Client: The target is a CARD domain-containing protein from Astyanax mexicanus: LPGSPGREPLNCRDESFVDRNRAELVQRVSSVMPLADVLMSRGMLKNEPYSEIQAERTSQAKMRALFRFLKGRNQKVAFFHALKKNEPFLVEELEGERSTN

The starting design is a 66-residue minibinder: NPPSADELHELRNMKRTYEKSVERGMTEEQLRAKIKLERKFYGGRYPKELDRVFDAVLEYFRRVNQ

Folding the sequences together gives this model.
């Protein structure tokens, strides 16, 4: 079928982006703590999870830890918004790679 | 201490990410701001390795934007 999803809610699209690109985000996001900071400031990440992410040595391990705490749609949507703000070119790249005419 | 193999992989992915961002229109100001954030993230670790990555990305930026 050609086309776009007709009536997908924005939160569903944002959550779907995060789930679909999980592996690439683990590999490509290096500055993980700024994303965790935004999530914490929005009440979407608590102190203990934050400390676990901070303690990981590599960006891949930090991203895997972050994903363990993104359990709900609202958290994934908040993560997407933080990602778009902090990594706009990566988000554009990953959205563009999926686009077809 | 030198970076581990995982950390070297991380640096190569960082280089690739910024090169692609430059291709998508990241400005020099934006790139230099990101470089500053990355150095802060690494807390002074791996200065030679980071210099090599950032020099390569800035050279790439110049080639793309000449």
């Amino acid at each position: 079928l050609p086309g776009s999803p007709g009536r997908e809610p924005l939160n569903c699209r944002d959550e779907s982006f995060v789930d679909r690109n999980r592996a690439e985000l683990v590999q490509r996001v290096s500055s993980v703590m700024p994303l965790a900071d935004v999530l914490m400031s929005r009440g979407m990440l608590k102190n203990e999870p934050y400390s676990e992410i901070q303690a990981e040595r590599t960006s891949q391990a930090k991203m895997r830890a972050l994903f363990r705490f993104l359990k709900g749609r609202n958290q994934k949507v908040a993560f997407f918004h933080a990602l778009k703000k902090n990594e706009p070119f990566l988000v554009e790249e990953l959205e563009g790679e999926r686009s077809t005419n | 201490n030198p970076p581990s193999a995982d950390e070297l992989h991380e640096l190569r992915n960082m280089k690739r990410t910024y090169e692609k961002s430059v291709e998508r229109g990241m400005t020099e100001e934006q790139l230099r701001a990101k470089i500053k954030l990355e150095r802060k993230f690494y807390g002074g670790r791996y200065p030679k390795e980071l210099d090599r990555v950032f020099d390569a990305v800035l050279e790439y930026f110049r080639r793309v934007n000449q």

Consultant: All structures and binding effects here are computed predictions, not measurements.

Client: The first mutation is K to M at position 20, in binder helix 1. K20 forms a salt bridge with target E93 and lies near the like-charged target R28. How does this variant stack up against the starting design, our reference?

Consultant: Behind it in predicted binding. M20 still rests against E93, and binder F41 gains contact with target M33, but the salt bridge is gone. That attraction probably outweighs any repulsion from R28.

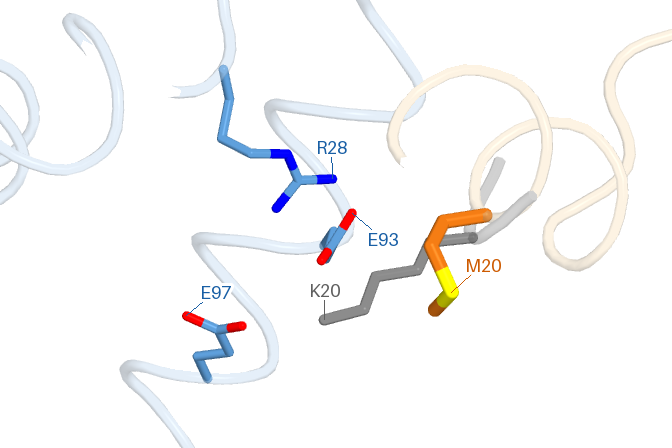
K to M at position 20, with the old side chain gray, the new one orange, and target R28, E93 and E97 blue. The close-ups each come from a single predicted structure, whose polar contacts are dashed; the description keeps to bonds found in a majority of the models.

Client: In binder helix 2, F41 leans on target K62. Is the effect of F to E at position 41 on affinity positive, negative or null?

Consultant: Strongly positive in the prediction, so this variant becomes the reference. E41 settles against target S31 and M33, and binder E38 against target S30, though binder R45 nears the like-charged target R57. A polar side chain seems to suit this serine-bearing loop better than an aromatic ring.

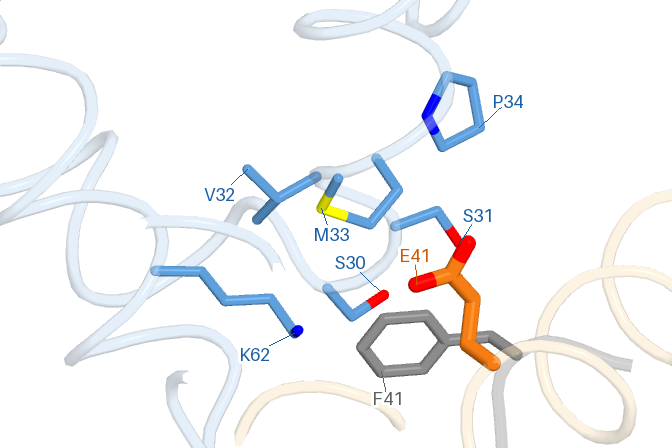
F to E at position 41, with target S30 through P34 and K62.

Client: M26, in the loop between the binder's helices, touches target F89. Is it true that M to I at position 26 leaves binding unaffected?

Consultant: No, predicted binding drops sharply, and the variant has no reliable placement on the target. Isoleucine branches close to the backbone, which this turn may not accommodate.

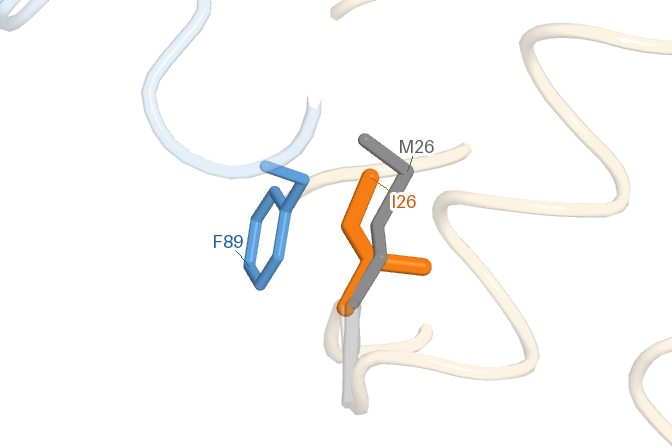
M to I at position 26, overlaid on the reference pose, with target F89.

Client: Binder E41 lies against target S31 and M33. Does E to A at position 41 weaken or strengthen the grip?

Consultant: It weakens the predicted grip, so E41 stays. A41 makes no lasting contact, probably because a methyl group cannot reach the target. Glutamate thus appears to contribute more than the mere removal of phenylalanine.

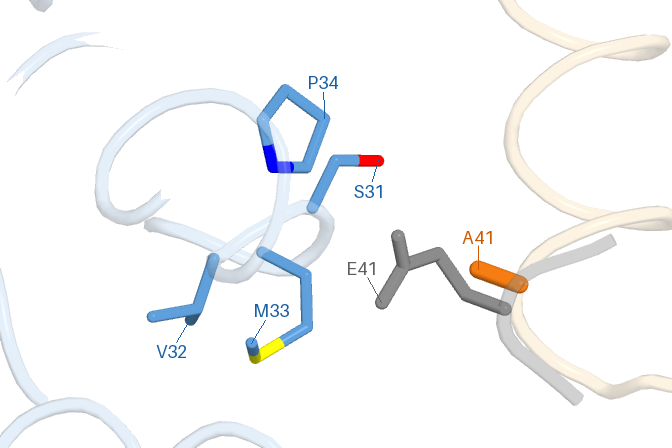
E to A at position 41, with target S31, V32, M33 and P34.

Client: S21, in binder helix 1, sits against target F89. Does binding survive S to V at position 21 intact?

Consultant: No, it is predicted to weaken greatly, and no dependable bound arrangement emerges. Although valine is more hydrophobic, the space beside F89 may only admit something small.

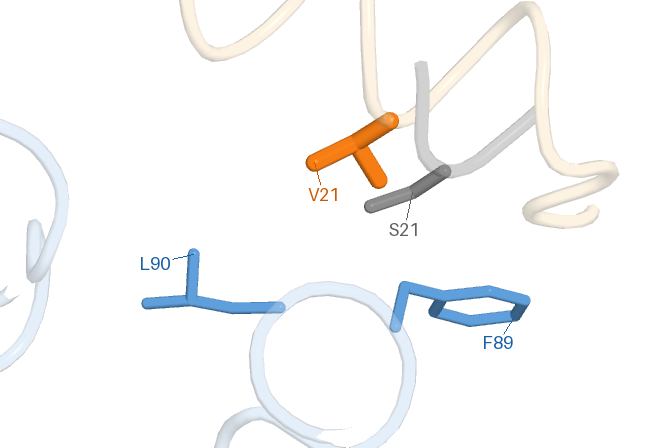
S to V at position 21, with target F89 and L90.

Client: Binder K20 still pairs with target E93. How does K to P at position 20 compare with the reference?

Consultant: It falls far behind in predicted binding, with no trustworthy pose. Like methionine, proline removes the charge, but it also lacks a backbone amide hydrogen and likely distorts helix 1.

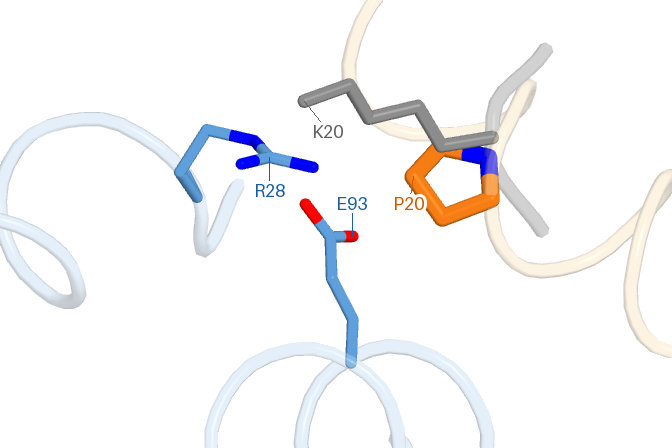
K to P at position 20, overlaid on the reference pose, with target R28 and E93.

Client: R24, ending binder helix 1, lies along target E92 and E93 and forms a salt bridge with E92. Is R to T at position 24 positive, negative or null for affinity?

Consultant: Negative, as modelled. T24 touches target F89 and E92 but loses the salt bridge and the E93 contact. Binder K20 is no longer close to target R28, yet that apparently cannot make up for losing a long, positive side chain at this acidic patch.

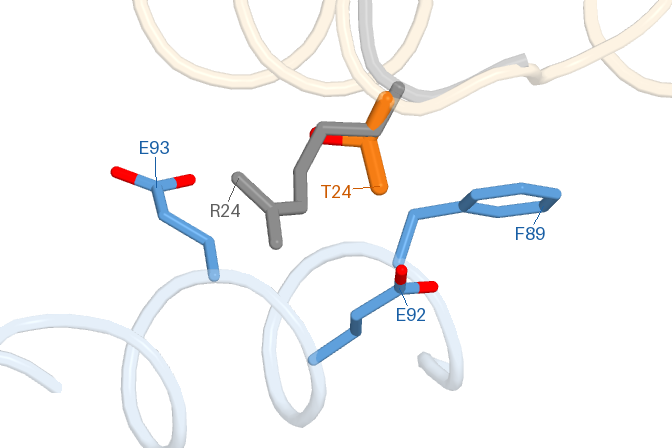
R to T at position 24, with target F89, E92 and E93.

Client: M14, in binder helix 1, rests on target S30. Is binding unaffected by M to L at position 14?

Consultant: No, it is expected to drop. L14 only grazes S30, while binder E38 loses its packing there and approaches the like-charged target E87. Binder R45 moves clear of target R57, but methionine's flexible reach seems to matter more.

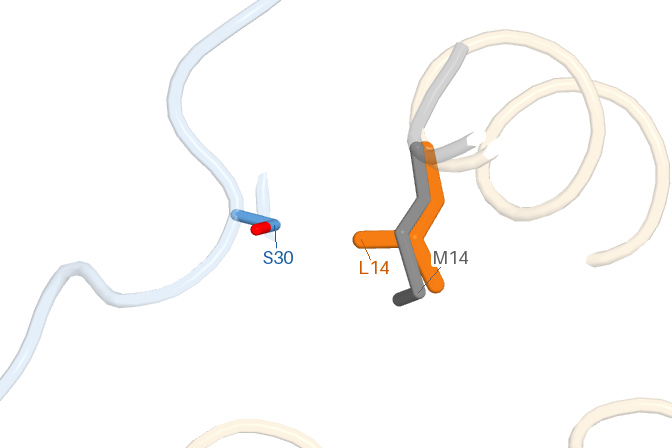
M to L at position 14, with target S30.

Client: E38, in binder helix 2, hydrogen-bonds to target S30 and S31 and presses against S30. Does E to I at position 38 loosen or tighten the hold?

Consultant: It tightens the predicted hold, and this variant becomes the reference. I38 gives up those hydrogen bonds but stays against S30. Binder Y18 now touches S30 and hydrogen-bonds to target E87, and binder E41 hydrogen-bonds to S31. Removing a negative charge near E87 and E41 may let these neighbours fit better.

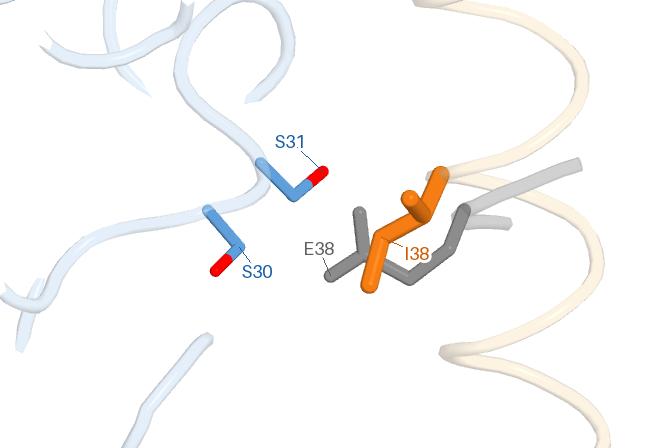
E to I at position 38, with target S30 and S31.

Client: T17, in binder helix 1, hydrogen-bonds to target R28. Does binding come through T to F at position 17 intact?

Consultant: No, computed binding weakens severely, and the binder's placement becomes uncertain. Phenylalanine's side chain cannot make that hydrogen bond and is probably too bulky for the space.

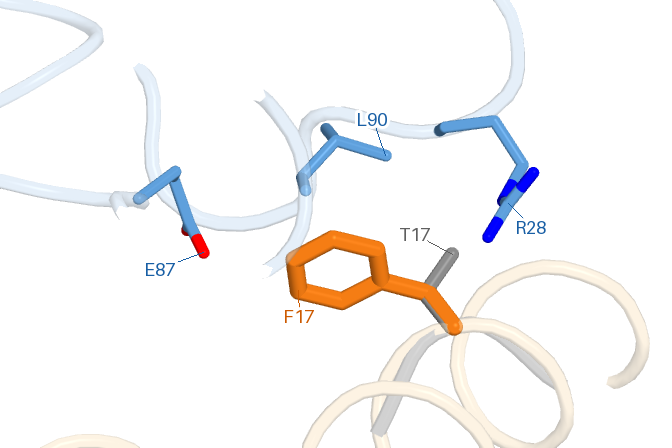
T to F at position 17, overlaid on the reference pose, with target R28, E87 and L90.

Client: G25, in the binder's connecting loop, just brushes target F89. How does G to N at position 25 stack up against the reference?

Consultant: Far behind on predicted binding, with no convincing docked structure. So faint a contact does not explain that. The turn may need backbone angles that glycine adopts most easily.

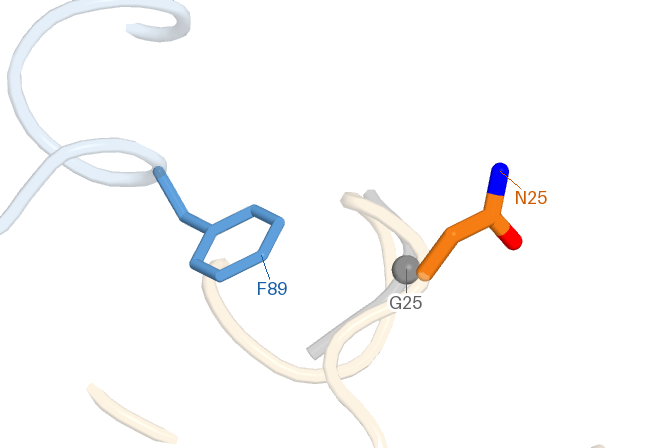
G to N at position 25, overlaid on the reference pose, with target F89.

Client: Next door, binder M26 still contacts target F89. Is the effect of M to A at position 26 positive, negative or null?

Consultant: Positive for predicted affinity, making this the new reference. A26 keeps the F89 contact, while binder N13 loses its packing against target Q27, so the contacts do not explain the gain. Given the isoleucine result, this loop may prefer a compact residue without branching.

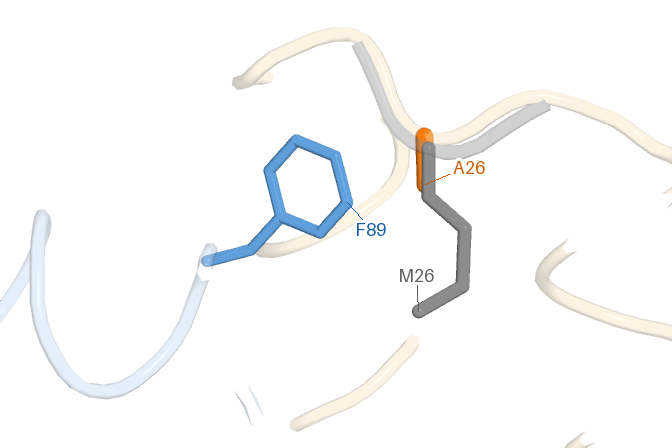
M to A at position 26, with target F89.

Client: E10, in binder helix 1, nestles against target T58 and S59, hydrogen-bonding to the S59 side chain and the backbone of S59 and Q60. Is it true that E to Y at position 10 leaves binding unchanged?

Consultant: No, predicted binding falls steeply, and no pose can be trusted. A carboxylate is well suited to accept hydrogen bonds at the start of a target helix, an arrangement that bulky, neutral tyrosine presumably cannot reproduce.

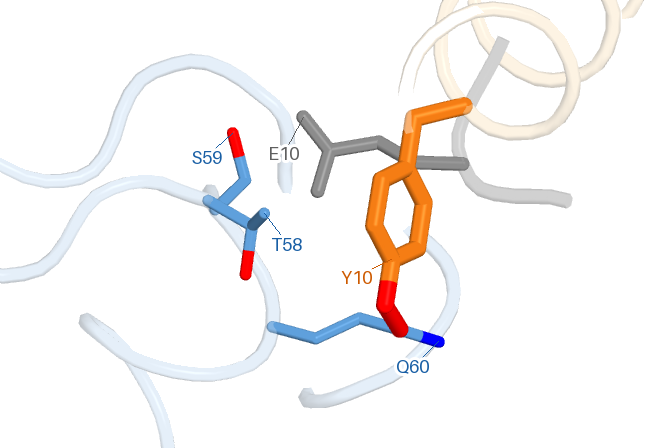
E to Y at position 10, with target T58, S59 and Q60.

Client: R45, in the loop after binder helix 2, lies against target R57 and hydrogen-bonds to its backbone. Does R to N at position 45 weaken or strengthen the grip?

Consultant: It weakens the modelled grip. N45 has no persistent target contact, and the hydrogen bond from binder D6's backbone to target Q60 also disappears. Asparagine can donate hydrogen bonds but is probably too short here.

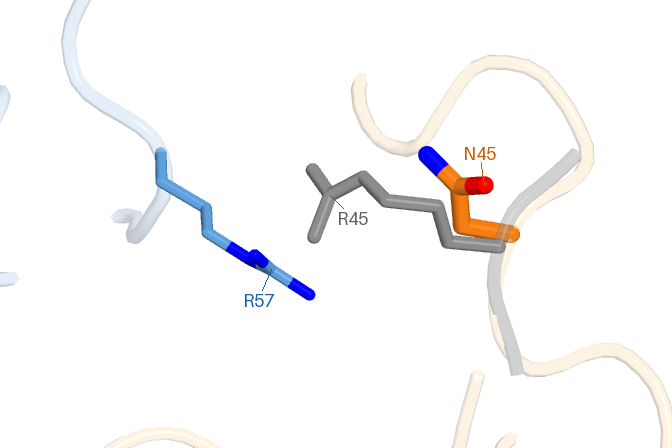
R to N at position 45, with target R57.

Client: Does binding survive R to L at position 45, replacing that same partner of target R57?

Consultant: Not intact: predicted binding weakens. L45 also fails to hold contact, although binder E10 gains packing against target Q60. Both replacements remove a positive charge near R57, so arginine's reach and hydrogen bond seem worth any repulsion.

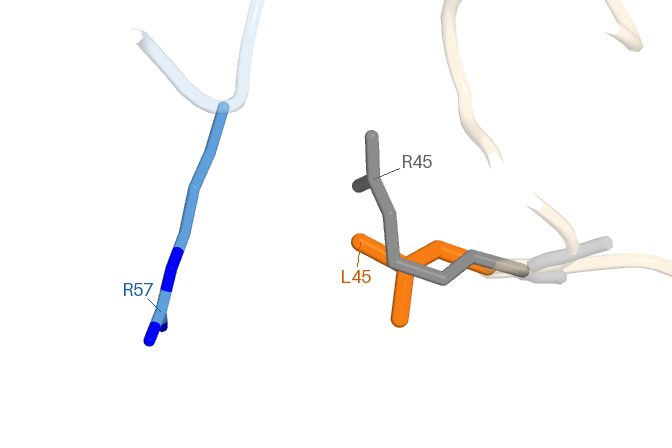
R to L at position 45, with target R57.

Client: Binder E41 now fits against target S31, V32 and M33, hydrogen-bonding to S31 and the backbone of the other two. Where does E to H at position 41 stand against the reference?

Consultant: Far behind in predicted binding, without a reliable bound structure. Histidine is polar but likely cannot match a carboxylate at accepting hydrogen bonds from backbone amides. Phenylalanine and alanine, which also trail glutamate, have no side-chain acceptor at all.

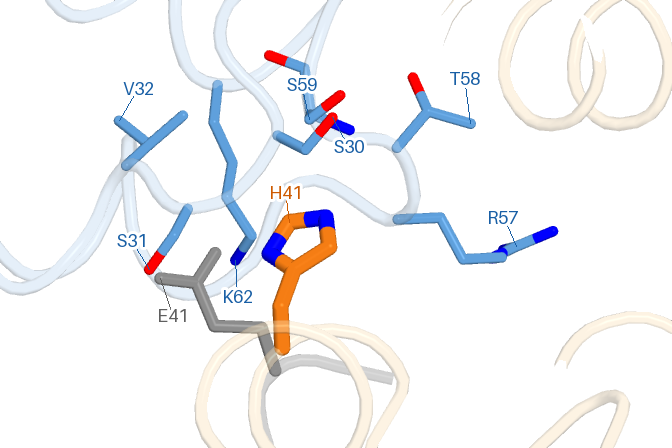
E to H at position 41, overlaid on the reference pose, with target S30 through V32, R57 through S59, and K62.

Client: Which design is best overall?

Consultant: The one combining F to E at position 41, E to I at position 38 and M to A at position 26. Its predicted binding is far better than the starting design's, and its interface is modelled with confidence.

Its sequence is: NPPSADELHELRNMKRTYEKSVERGATEEQLRAKIKLIRKEYGGRYPKELDRVFDAVLEYFRRVNQ

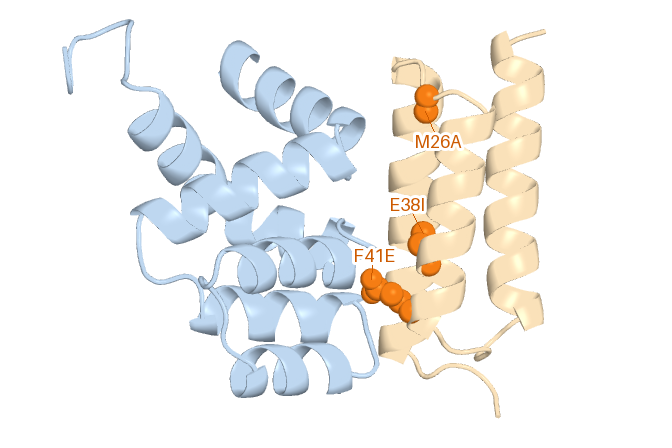
The final complex, with the target pale blue, the binder pale orange, and side chains that differ from the start as orange spheres.

Client: What does this target want from a binder?

Consultant: The predictions favor glutamate where the target offers backbone hydrogen bonds: binder E10 at target S59 and Q60, and binder E41 at target V32 and M33. They favor long, positive side chains at binder K20 and R24, facing target E93 and E92, and arginine at binder position 45 to reach target R57's backbone. Binder T17 supplies a small polar partner for target R28. Binder K34 pairs with target E87, and binder H9 and N13 hydrogen-bond to target Q27, though no variant tests those positions.

For packing, the predictions favor binder M14 and I38, joined by Y18, around target S30, and the small binder residues S21, G25 and A26 near target F89. They disfavor branching near the backbone at binder positions 21 and 26, aromatic rings at 10, 17 and 41, proline at 20, replacing the loop glycine, and trading a salt bridge or backbone hydrogen bond for a side chain that cannot make it.